The target is the TrpR like protein YerC/YecD.

Target sequence: MTIDTKISHTDSDALAEALLGMESIEEVKAFLDDLCTPSELRAFAERFKVARLLDEGQLSYREISERTGASTTTVTRVARFLREMPHQGYRRVLDKMKTEKK

Starting nanobody, numbered sequentially along the chain rather than by an antibody scheme: QVQLVESGGGLVQAGGSLRLSCAASGFTSTNYVMYWYRQAPGKEREWVAAISSRDGATRYADSVKGRFTISRDNAKNTVYLQMNSLKPEDTAVYYCNVWDLEDADDPKDYWGQGTQVTVSA

Nothing here comes from a binding experiment: every structure and every outcome is a computed prediction.

Do p.Ala57Arg and p.Trp99Leu together strengthen or weaken the complex with the target? The binder's Ala57, in CDR2, only grazes the target's Pro86 and His87, while Trp99, in CDR3, lies against the target's Arg77, Arg80 and Phe81.

They are predicted to weaken it. The variant has no reliable docked position, so its contacts can't be read. Either a bulky, charged arginine or the loss of a broad aromatic ring could be responsible, and this pair can't separate the two. The starting design remains the parent, the best design so far and the one each new variant is built on.

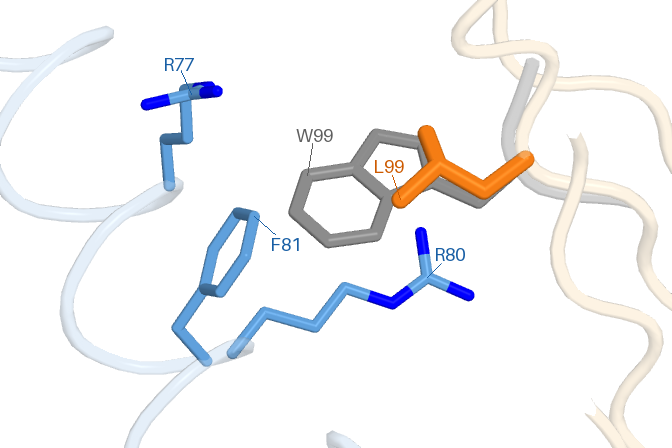
The p.Trp99Leu site beside target Arg77, Arg80 and Phe81, with the variant laid onto the parent's pose; in close-ups the old side chain is gray, the new one orange and the target's residues blue. These views use one predicted model apiece and draw its polar contacts as dashes; the description keeps to bonds found in a majority of the models.

Does p.Trp99Leu alone weaken or strengthen binding? This time the only change is to the tryptophan resting on the target's Arg77, Arg80 and Phe81.

Predicted binding weakens, again without a trustworthy pose. Tryptophan offers a wide, flat face that suits both arginine side chains and a neighboring phenylalanine. Leucine is hydrophobic too, but smaller and not aromatic, so it probably can't cover the same patch. The mutation is dropped.

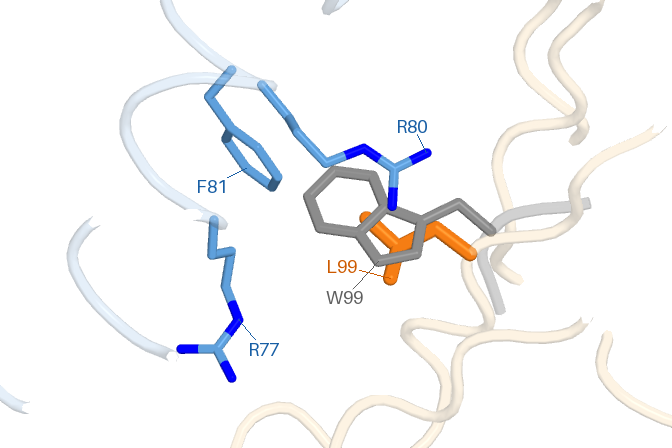
The p.Trp99Leu mutation with target Arg77, Arg80 and Phe81.

If we introduce p.Asp55Gly along with p.Trp99Leu, should we expect the binder to improve? In the parent, Asp55 of CDR2 forms a hydrogen bond with the target's His87, and Trp99 covers the Arg77, Arg80 and Phe81 patch.

No, expect a decline. The placement on the target is once more uncertain. Glycine has no side chain to reach His87, but Leu99 is already harmful by itself, so we learn little about Asp55. Neither mutation is kept.

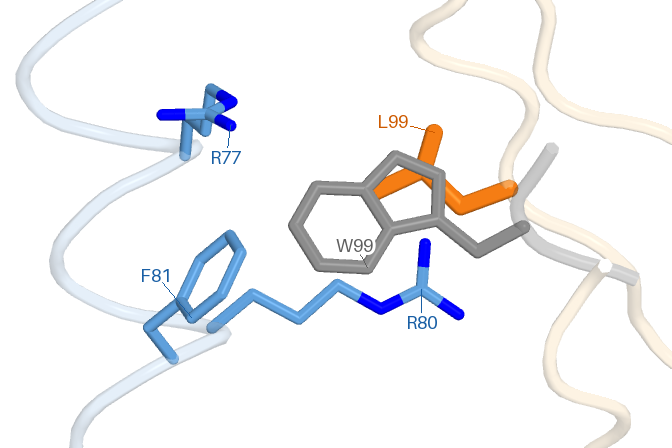
The p.Trp99Leu site near target Arg77, Arg80 and Phe81, with this variant superimposed on the parent's pose.

Does p.Val33Ala strengthen or weaken the complex? Val33 sits in the binder's CDR1 and nestles against Met85 and Pro86 in a target loop.

It weakens the modelled complex, and no convincing pose emerges. Methionine and proline present a largely nonpolar surface, and trimming valine to a single methyl group likely leaves it poorly covered. The parent keeps its valine.

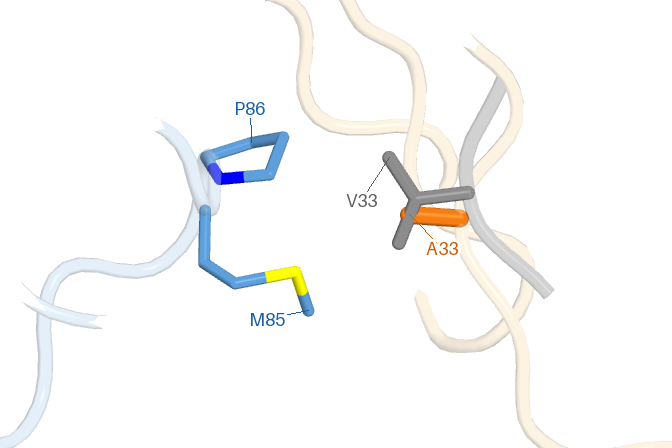
The p.Val33Ala mutation next to target Met85 and Pro86.

Does p.Asp109Tyr weaken or strengthen binding? The binder's Asp109, in CDR3, makes a salt bridge with the target's Arg80.

Binding is predicted to weaken, and the variant's position can't be pinned down. Tyrosine can stack against arginine, but it carries no negative charge and needs much more room than aspartate. The charge pairing seems to be what this spot calls for, and Asp109 stays.

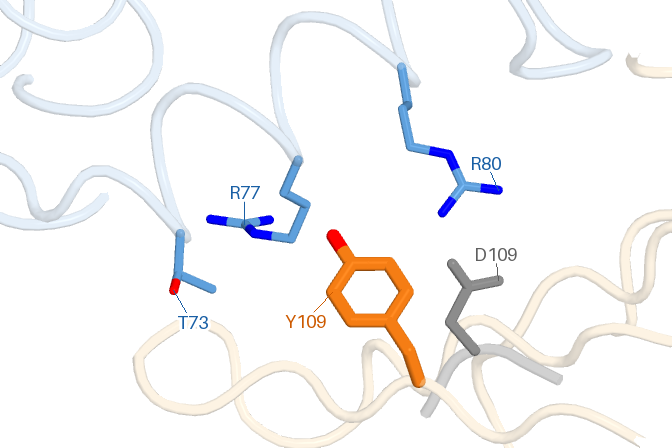
The p.Asp109Tyr mutation with target Thr73, Arg77 and Arg80.

Should we expect a better binder from p.Met34Arg plus p.Ala104Pro? Met34 in CDR1 has no consistent contact with the target, and Ala104 in CDR3 just brushes the target's Arg77.

No, expect no meaningful change. Neither Arg34 nor Pro104 holds a lasting contact, which may be why two sharp changes in chemistry matter so little. They are not carried forward.

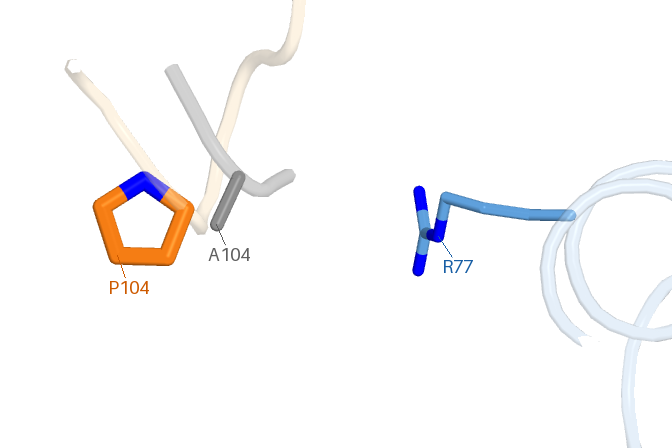
The p.Ala104Pro site and target Arg77.

Does p.Arg59Lys strengthen or weaken the complex? Arg59, in the binder's CDR2, hydrogen-bonds to the backbone of the target's Arg83 and leans on Pro86 and Gln88.

In the prediction it does neither. Lys59 still leans on Pro86 and Gln88 but gives up the backbone bond. Elsewhere, the binder's Ser52 gains a hydrogen bond to the target's His87, and its Tyr37 stops packing against the target's Glu84. The gains and losses may cancel, or a long, positive side chain may simply be enough here. The parent is unchanged.

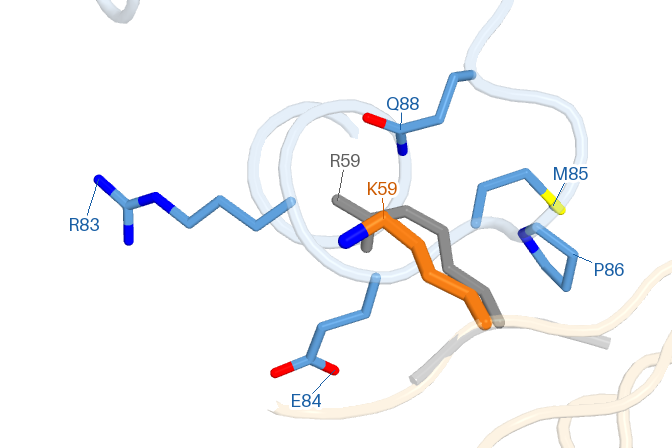
The p.Arg59Lys mutation among target Arg83, Glu84, Met85, Pro86 and Gln88.

Does p.Asp105Lys weaken or strengthen binding? Asp105 of CDR3 makes only glancing contact with the target's Arg47.

Neither; predicted binding is steady. Lys105 finds no regular partner, while the binder's Ser52 picks up packing with the target's Pro86 and a hydrogen bond to His87. Tolerating a charge reversal suggests that Asp105 has no important pairing with Arg47. The variant is set aside.

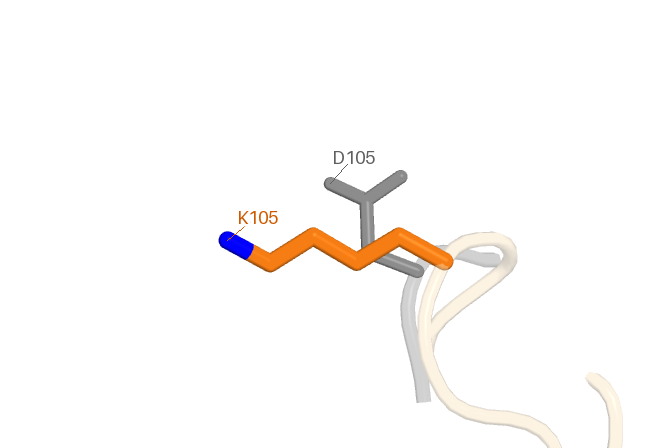
The p.Asp105Lys site, with the old binder laid onto the new pose and no target residue close enough to draw.

If we make p.Pro107Ala, should the binder improve? Pro107, also in CDR3, lies at the edge of contact with the target's Arg77.

No, the prediction is about the same. Ala107 skims Arg77 just as the proline does, so the ring appears dispensable in this parent. With nothing gained, Pro107 stays.

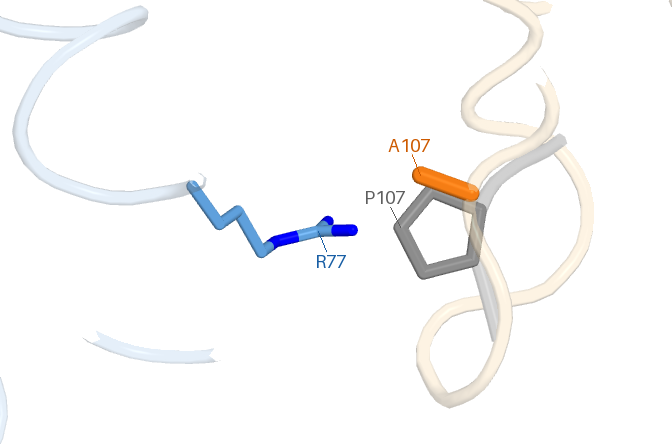
The p.Pro107Ala mutation near target Arg77.

Does p.Tyr35Arg strengthen or weaken the complex? The binder's Tyr35, in CDR1, rests against the target's Arg80 and Glu84.

It is predicted to weaken it, leaving no dependable pose. Arginine might look like a partner for Glu84, but it also brings a long, positively charged side chain close to Arg80. Repulsion or a poor fit could outweigh any attraction. The mutation is discarded.

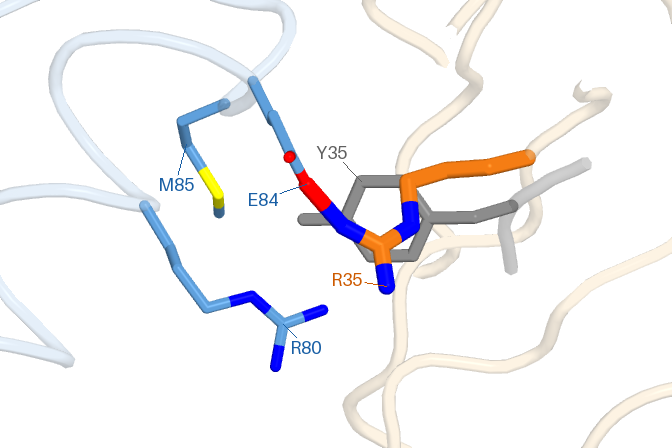
The p.Tyr35Arg mutation with target Arg80, Glu84 and Met85.

Does p.Ser52Val weaken or strengthen binding? In the parent, Ser52 of CDR2 only lightly meets the target's Pro86 and His87.

Neither; the computed result holds level. Val52 settles against both residues, but the binder's Val33 loses its contact with Pro86. One piece of nonpolar packing may just be replacing another, and the variant is not adopted.

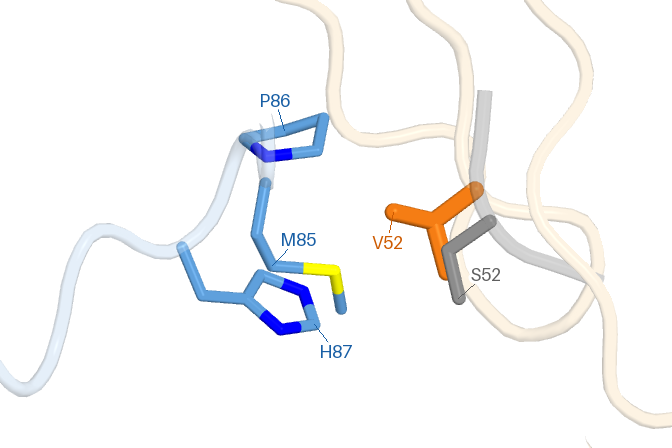
The p.Ser52Val mutation beside target Met85, Pro86 and His87.

If we introduce p.Tyr35His, should we expect the binder to improve? This replaces the CDR1 tyrosine lying against the target's Arg80 and Glu84.

Yes, improvement is expected. His35 packs against Glu84 and no longer against Arg80, so extra contact doesn't explain the gain. A plausible reading is that a compact, polar, mostly uncharged ring fits here more comfortably than either the larger tyrosine or the long, charged arginine. This variant becomes the parent.

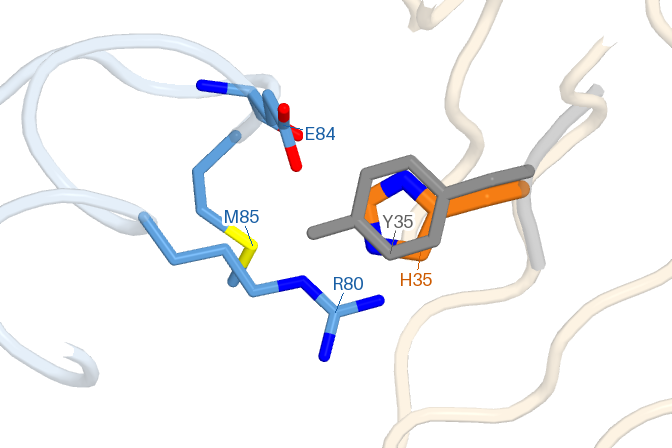
The p.Tyr35His mutation with target Arg80, Glu84 and Met85.

With His35 in place, does p.Ala104Pro strengthen or weaken the complex? The CDR3 alanine still has only a faint contact with the target's Arg77.

It does neither in the model. Pro104 makes a backbone hydrogen bond to Arg77, yet the design fares about the same. A bond at the rim of an interface, where water competes, may be worth little. The parent keeps Ala104.

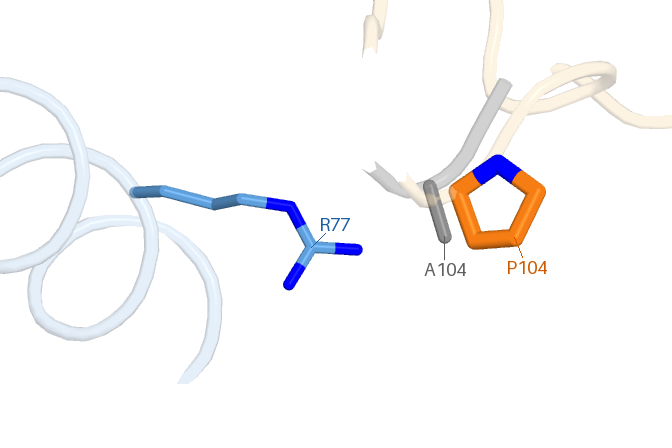
The p.Ala104Pro mutation beside target Arg77.

Do p.Val33Tyr and p.Thr58Ile together weaken or strengthen binding? Val33 in CDR1 sits on the target's Met85 and Pro86, and Thr58 in CDR2 hardly reaches Pro86.

They strengthen predicted binding. Tyr33 keeps the contacts with Met85 and Pro86, and Ile58 remains marginal. Nearby packing shifts: the binder's Ala57 now meets Pro86, while its Ala50 leaves Pro86 and its His35 stops packing against Glu84. A larger side chain covering the target loop would fit with the decline seen for alanine at position 33, but no variant separates these two mutations, so the credit belongs to the pair. Both enter the new parent.

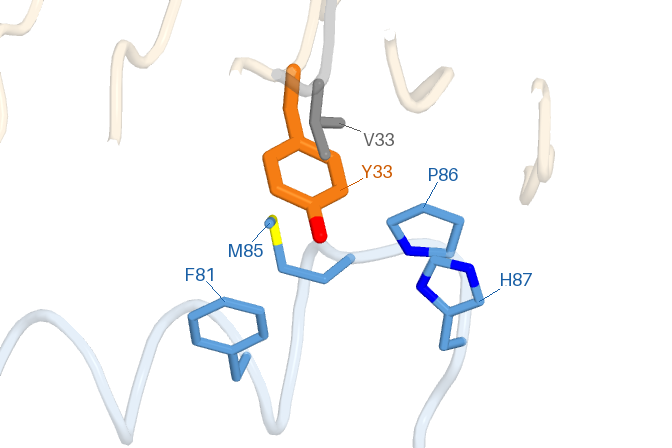
The p.Val33Tyr site with target Phe81, Met85, Pro86 and His87.

Should we expect p.Leu101Pro to improve the binder? Leu101, in CDR3, lies against the target's Phe81.

Yes, the prediction improves. Pro101 retains the Phe81 contact and adds a backbone hydrogen bond to the target's Arg77. Proline has no backbone NH to donate, so its carbonyl would be the acceptor. The ring may hold CDR3 in a shape that presents this carbonyl while still offering Phe81 a nonpolar surface. The mutation joins the parent.

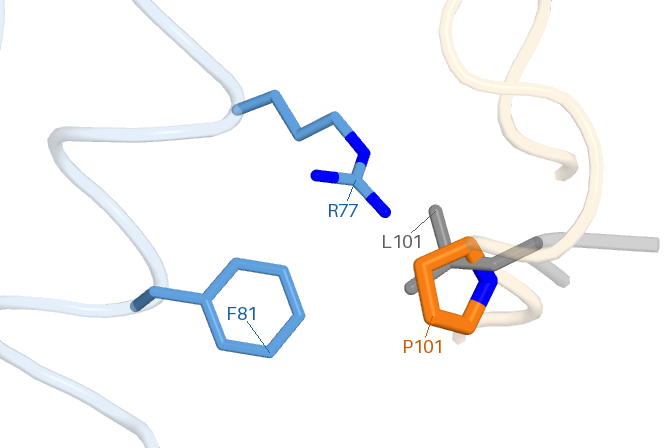
The p.Leu101Pro mutation with target Arg77 and Phe81.

On this parent, does p.Ala104Pro strengthen or weaken the complex? The binder's Ala104 now sits properly against the target's Arg77.

Again it is predicted to do neither. Pro104 packs against Arg77 much as alanine does, suggesting that either small side chain will serve. Ala104 is retained.

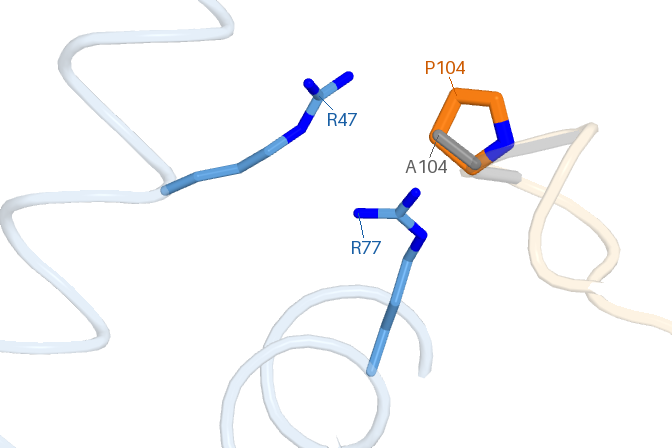
The p.Ala104Pro mutation with target Arg47 and Arg77.

The best design overall carries p.Val33Tyr, p.Tyr35His, p.Thr58Ile and p.Leu101Pro. It is predicted to be far better than the starting nanobody, although confidence in its modelled interface is only moderate.

Its sequence is: QVQLVESGGGLVQAGGSLRLSCAASGFTSTNYYMHWYRQAPGKEREWVAAISSRDGAIRYADSVKGRFTISRDNAKNTVYLQMNSLKPEDTAVYYCNVWDPEDADDPKDYWGQGTQVTVSA

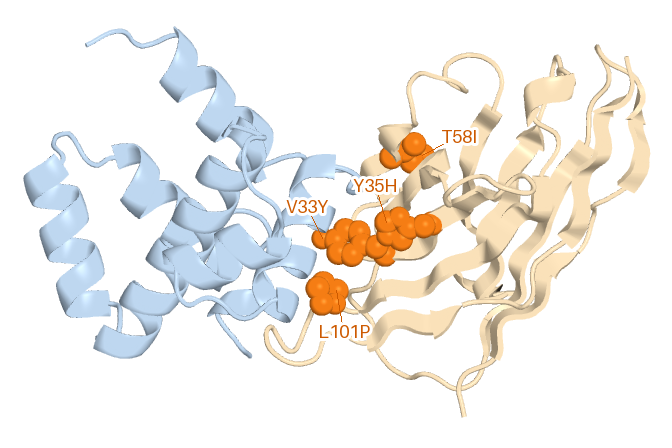
The whole final complex, with the target pale blue, the binder pale orange and the side chains that differ from the start shown as orange spheres.

So what does this target want? The predictions favor a binder that grips both the helical patch of Arg77, Arg80 and Phe81 and the adjoining loop from Glu84 to Gln88. On the helix, they favor a broad aromatic at binder position 99, an acidic side chain at 109 to pair with Arg80, and proline at 101 to meet Phe81 while its backbone bonds to Arg77.

On the loop, they favor a compact polar ring at binder position 35, where histidine hydrogen-bonds to the backbone of Glu84 in the final model. Position 33 needs enough bulk to cover Met85 and Pro86, with tyrosine doing best in the company of Ile58. A long, positive side chain at 59 lies along Pro86 and Gln88, and lysine does about as well as arginine. The binder's Tyr37, Trp47, Asp55 and Asn97 supply further hydrogen bonds to the target's Arg80, Glu84 and His87, though none is tested on its own.

The predictions argue against shrinking binder positions 33 or 99, trading the acid at 109 for a bulky neutral ring, or placing arginine at 35. The changes tried at 34, 52, 104, 105 and 107 make little difference, even when they add a contact.